# Editing a minibinder against an HK97 gp10 family phage protein

The target is an HK97 gp10 family phage protein from Pseudomonadota.

Target sequence: MVARAIDTRQLIWLLAQHLRNLAIEEAPVGPTSARHKHTQLRGSIEAHTLSDTEAVVGTNLHYARAVHDGAVIRPKRAKALVFPAPAGWGGPMIKNTNLAVARKVTIKPNPYLARAAARFASEPLPPFIRERVGEDVARALEANFKRLGLEVKRS

Starting binder sequence: MYVKLNAKRNPDFLQLLLLHLLDAGGDEDKKQIFEIFKILKKSKNKKLRDFAKSVAEEYFGVDLDEDDEEIWKKGVEELRRRFRRR

Every structure and outcome here comes from computation, not from an assay.

## Val3Ile and Leu16Phe

Are Val3Ile and Leu16Phe worth making in the binder? Probably not; binding is predicted to fall sharply. In the starting design, strand residue Val3 nestles against target Leu19, Leu113, Ala117 and Leu150, while Leu16, in the first helix, meets target Ile6 and Val137. Both edits add bulk, so crowding is plausible, but the mutant cannot be placed reliably on the target. The start remains the working design.

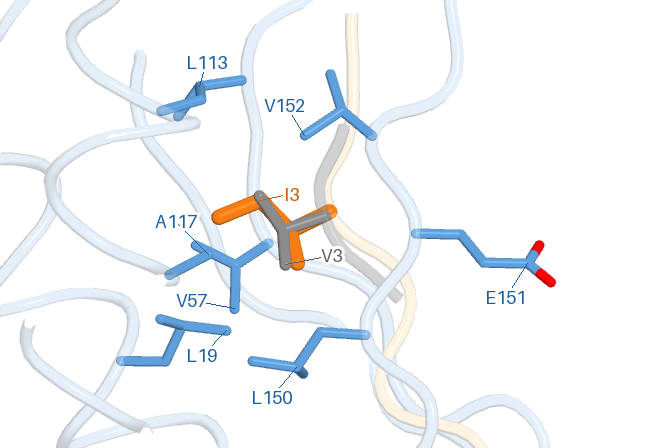
Val3Ile, with the old side chain gray, the new one orange, and target residues including Leu19, Leu113 and Leu150 blue. The close-ups each come from a single predicted structure, whose polar contacts are dashed; the text counts only contacts that most of the models share.

## Lys8Glu

Following Lys8Glu, how does the binder compare with the working design? It is predicted to bind far worse. Binder Lys8, in the loop after the strand, rests against target Thr53. A negative charge here might repel nearby target Glu54, though the mutant's position is too uncertain to tell.

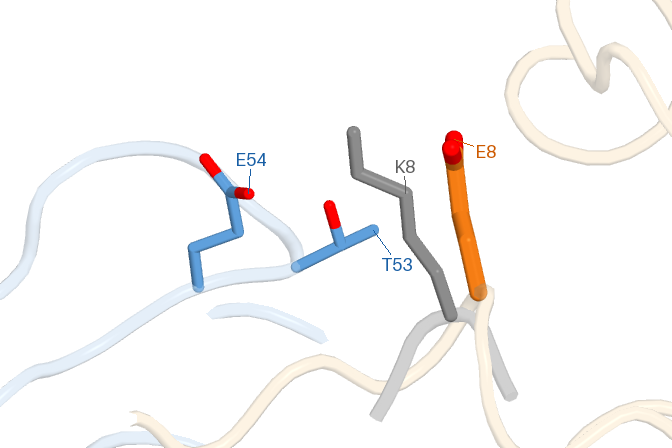
Lys8Glu beside target Thr53 and Glu54.

## Arg9Lys and Leu16Ile

Is a mutant with Arg9Lys and Leu16Ile at least as good as the working design? No, its predicted binding falls far short. Binder Arg9 reaches from the loop to target Leu148, and binder Leu16 to target Ile6 and Val137. Charge and hydrophobicity are preserved, which suggests that shape matters, but no dependable complex emerges to show how.

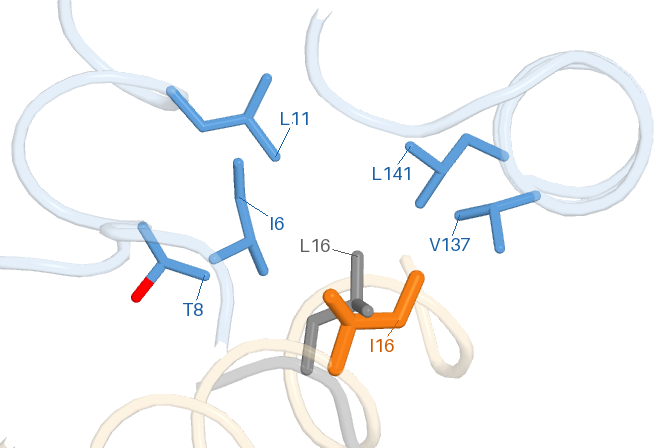
Leu16Ile, laid onto the earlier design's pose, near target Ile6, Leu11 and Val137.

## Leu16Phe and Asp23Pro

What do Leu16Phe and Asp23Pro do to binding? They are predicted to weaken it greatly, leaving the new contacts uncertain. In the binder's first helix, Leu16 lies against target Ile6 and Val137, and Asp23 against target Ala5. The ring may be too large, or proline, which lacks a backbone amide hydrogen, may disturb the helix.

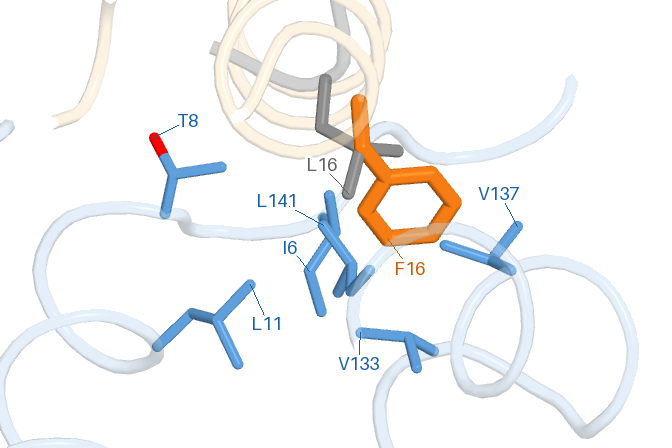
Leu16Phe, overlaid on the earlier design's pose, near target Ile6, Val137 and Leu141.

## Met1Ser and Lys8Thr

What outcome should we expect from Met1Ser with Lys8Thr? Binding is likely to be severely impaired. At the tip of the binder's strand, Met1 touches target Arg65, His68, Leu113 and Arg154, while binder Lys8 touches target Thr53. Shorter side chains may give up that contact, although the mutant has no trustworthy placement and neither edit can be singled out.

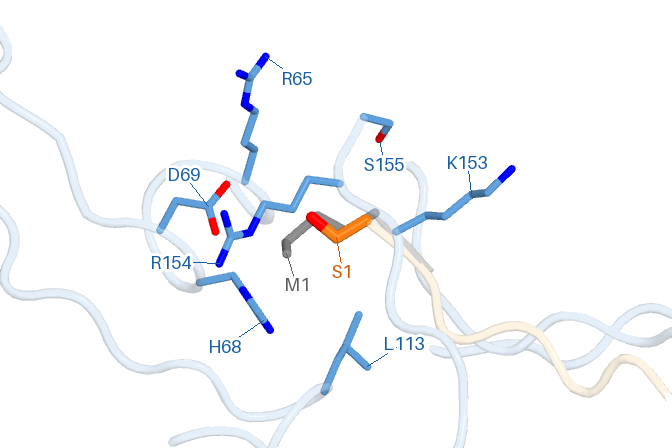
Met1Ser among target Arg65, His68, Leu113 and Arg154.

## Val3Tyr and Ala7Leu

Where does Val3Tyr with Ala7Leu belong: stronger binder, weaker binder or no change? No change is predicted. Binder Tyr3 leaves target Leu19 and Leu150 and reaches target His68, Ala114, Val152 and Arg154. In the binder's loop, Leu7 trades packing against target Thr53 for Ile12 and Phe145. Both positions keep their backbone hydrogen bonds, though binder Tyr2 loses its own to target Lys153. Gains and losses may cancel, and neither edit is kept.

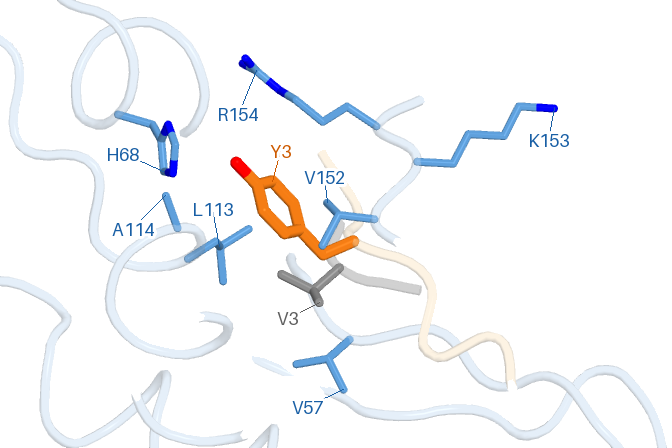
Val3Tyr with target Val57, His68, Leu113 and Arg154.

## Leu17Arg

Is Leu17Arg worth making? Probably, yes; a large gain in binding is predicted. Leu17, in the binder's first helix, lies against target Thr8 and Asp52, polar side chains with which leucine cannot hydrogen-bond. Arginine keeps that contact and adds a hydrogen bond to Thr8 and a salt bridge with Asp52. Binder His20 also gains hydrogen bonding to target Thr8. The better chemical match probably explains the result, and this mutant becomes the working design.

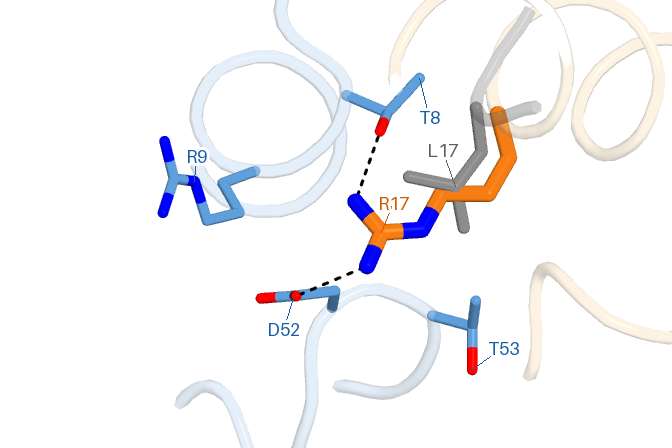
Leu17Arg beside target Thr8 and Asp52.

## Arg17Ile and Tyr59Ala

After Arg17Ile and Tyr59Ala, how does the binder compare? It is predicted to bind far worse than the working design, with no reliable bound arrangement. Isoleucine cannot supply arginine's polar bonds to target Thr8 and Asp52. Tyr59, in the binder's third helix, has no consistent target contact, but trimming it could affect the fold.

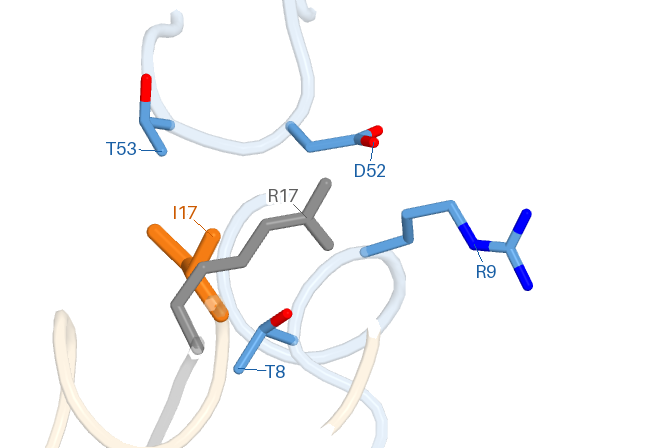
Arg17Ile, laid onto the earlier design's pose, beside target Thr8 and Asp52.

## Leu16Ile

Does Leu16Ile alone at least match the working design? No, it falls well short in predicted binding. Binder Leu16 touches target Ile6, Val137 and Leu141; isoleucine exchanges Leu141 for target Thr8 and Leu11. Some packing appears elsewhere, but the binder's loop loses contact with target Thr53 and Leu148, and a hydrogen bond to the Leu141 backbone. Branching closer to the main chain may shift how the helix sits.

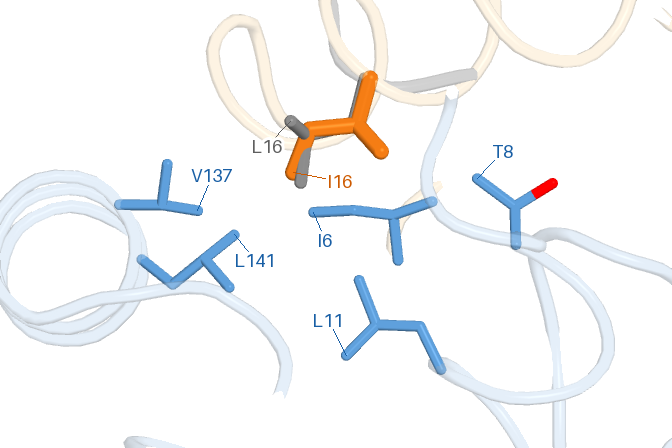
Leu16Ile among target Ile6, Thr8, Leu11, Val137 and Leu141.

## Lys4Arg and Asp12Gly

What do Lys4Arg and Asp12Gly do to binding? They are expected to weaken it sharply. On the binder's strand, Arg4 retains lysine's salt bridge with target Glu54. Binder Asp12 contacts target Ala140 and hydrogen-bonds to target Asn144, whereas glycine only grazes them. Glycine also tends to loosen helices, making it the likelier cause, though the edits are not separated.

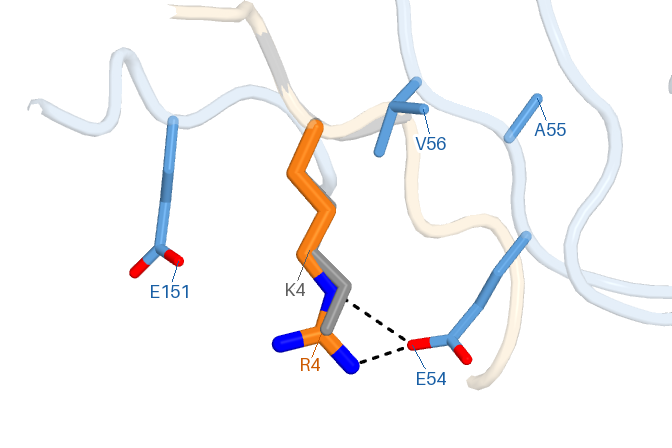
Lys4Arg with target Glu54, Val56 and Glu151.

## Asp12Gln and Gln32Glu

What should we expect from Asp12Gln with Gln32Glu? Binding is likely improved, and both edits join the working design. Binder Gln12 gives up the hydrogen bond to target Asn144 but lies against target Leu141 as well as Ala140. A longer, neutral side chain may suit that nonpolar patch. Position 32, in the binder's second helix, only brushes target Thr53 before and after, yet its contribution cannot be excluded.

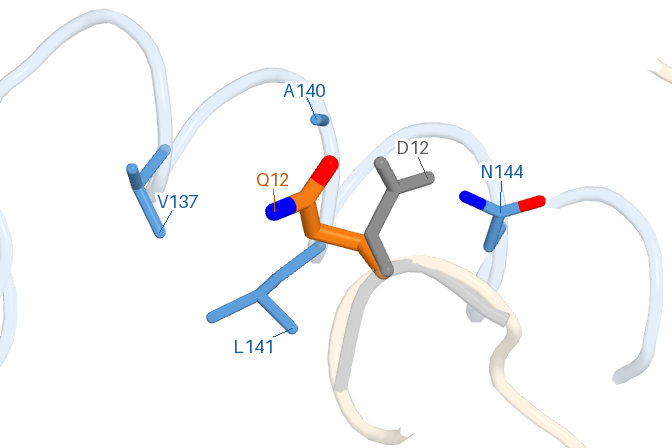
Asp12Gln near target Val137, Ala140, Leu141 and Asn144.

## Tyr2Gly and Leu48Tyr

Do Tyr2Gly and Leu48Tyr give a stronger binder, a weaker one or no change? A stronger binder is predicted, and both are carried forward. Binder Gly2 loses the ring's contact with target Val56 and Lys153 but keeps the backbone hydrogen bond to Lys153. In the binder's third helix, Leu48 has no lasting target contact, whereas Tyr48 hydrogen-bonds to target Asn144. That bond could explain the gain, but neither edit is tested alone.

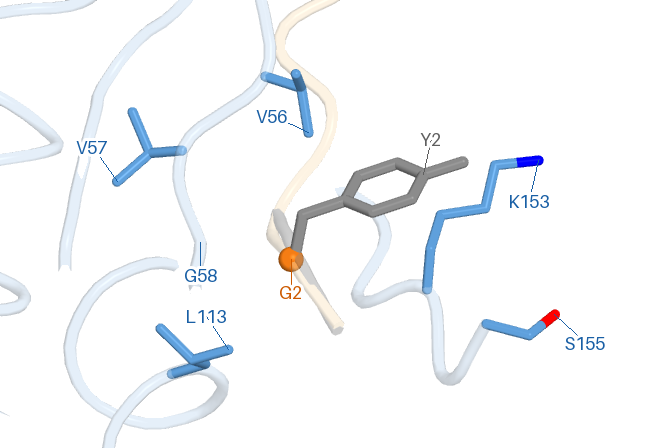
Tyr2Gly beside target Val56 and Lys153.

## Arg9Gln and Asn10Trp

Are Arg9Gln and Asn10Trp worthwhile in the binder's loop? Not for binding; little change is expected. Arg9 hydrogen-bonds to the backbone of target Leu148 and Gly149, while glutamine hardly reaches Leu148. Trp10 loses asparagine's bond to the target Leu141 backbone, stays against target Asn144 and Phe145, and adds target Phe120. New packing may offset the lost hydrogen bonds. The working design stays as it is.

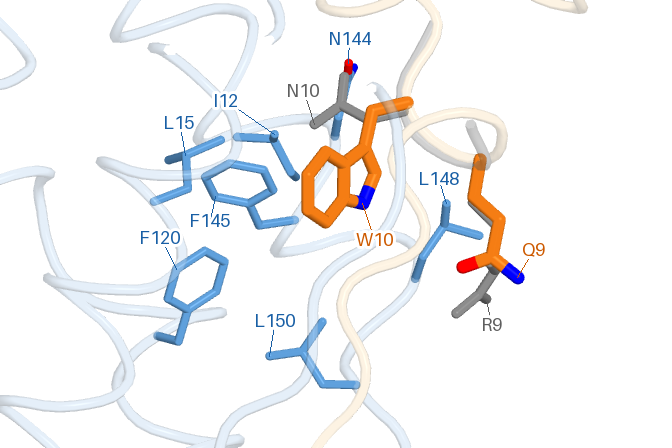
Asn10Trp and Arg9Gln with target Phe120, Asn144, Phe145 and Leu148.

## Lys47Leu

Following Lys47Leu, how does the binder compare with the working design? It is predicted to bind comparably. Lys47, in the binder's third helix, only skims target Ala140, and leucine makes no persistent contact. There seems little to gain or lose here, and the edit is left behind.

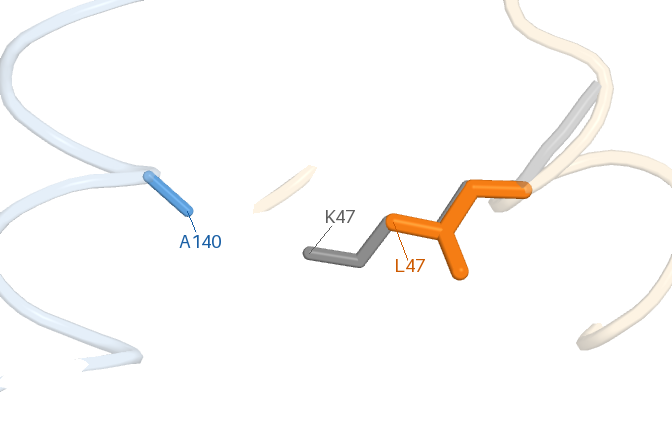
Lys47Leu near target Ala140.

## Leu5Lys

Does Leu5Lys clear the bar set by the working design? No, its predicted binding is far below it. Leu5 points from the binder's strand into a hydrophobic pocket of target Ile12, Leu15, Ala55, Phe120 and Phe145. Burying a charge there is probably costly, and the mutant finds no convincing position on the target.

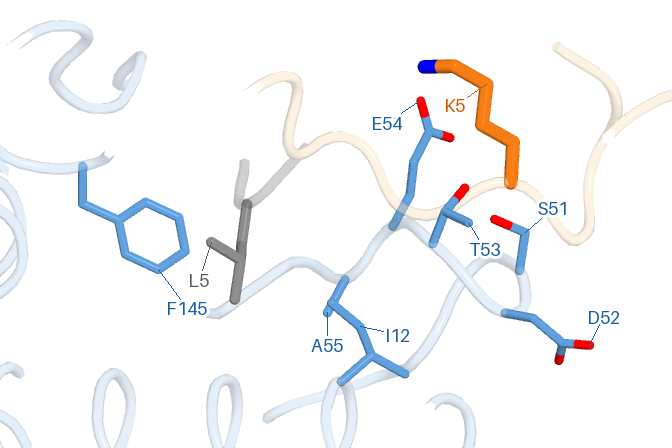
Leu5Lys, overlaid on the earlier design's pose, near target Ile12, Ala55 and Phe145.

## Lys4Gly and Leu19Tyr

What do Lys4Gly and Leu19Tyr do to binding? Nothing notable; it is predicted to hold steady, and neither is kept. Binder Gly4 loses the salt bridge with target Glu54 and contact with target Lys153, but retains its backbone hydrogen bond to target Glu151. Position 19, in the binder's first helix, scarcely meets target Ala5 with either side chain. The salt bridge appears dispensable, at least in this pairing.

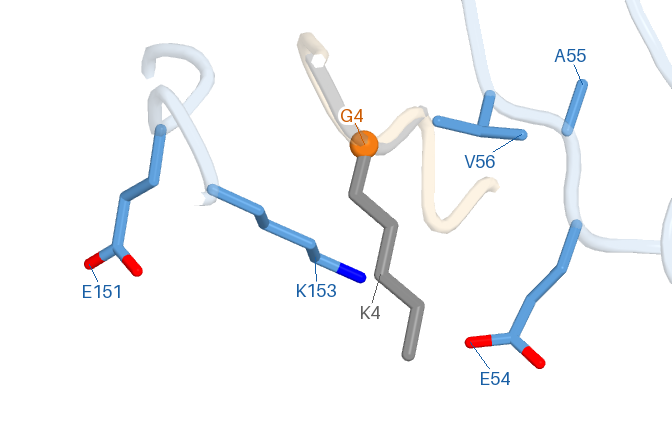
Lys4Gly with target Glu54, Glu151 and Lys153.

## Leu5Pro and Leu19Pro

What is expected of Leu5Pro with Leu19Pro? Binding is likely to be greatly impaired, and the new contacts cannot be assigned. Binder Leu5 fills its pocket and pairs with the backbone of target Ala55, while binder Leu19 only grazes target Ala5. Proline could spoil the packing and pairing at position 5, kink the helix at 19, or both.

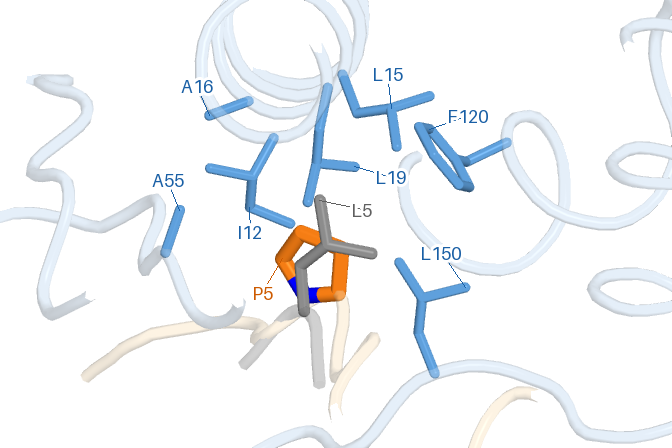
Leu5Pro among target Ile12, Leu15, Ala55 and Phe120.

## What does this target want from a binder?

The best design overall carries Tyr2Gly, Asp12Gln, Leu17Arg, Gln32Glu and Leu48Tyr, and is predicted to bind far better than the start.

Final sequence: MGVKLNAKRNPQFLQLRLLHLLDAGGDEDKKEIFEIFKILKKSKNKKYRDFAKSVAEEYFGVDLDEDDEEIWKKGVEELRRRFRRR

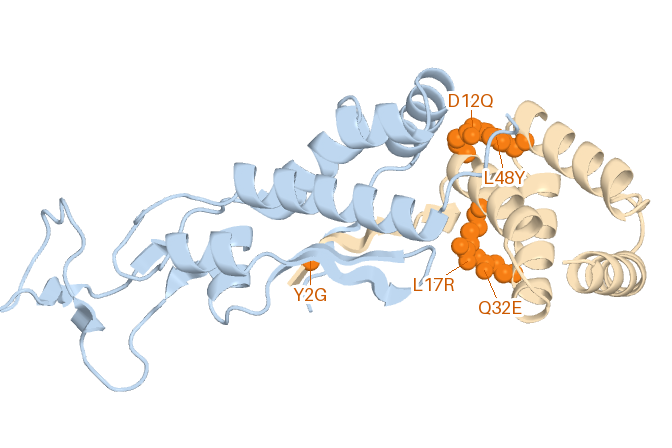
The whole final complex, with the target pale blue, the binder pale orange and side chains that differ from the start as orange spheres.

The predictions favor a binder strand that pairs with the target's backbone and presents hydrophobic side chains at Met1, Val3 and especially Leu5. Binder positions 2 and 4 keep their backbone bonds even as glycine, and position 3 accepts tyrosine alongside Leu7.

In the binder's first helix, they favor leucine at 16, beside the unvaried Phe13 on the target's hydrophobic surface, and arginine at 17 to meet target Thr8 and Asp52. Binder Gln12, against target Ala140 and Leu141, and binder Tyr48, reaching target Asn144, are also favored, though each only as half of a pair of edits.

The clearest things to avoid in the binder are lysine at 5, glutamate at 8 and isoleucine at 16, each predicted to be very damaging alone. Paired edits also argue against proline in the strand or first helix, serine at 1, glycine at 12 and phenylalanine at 16.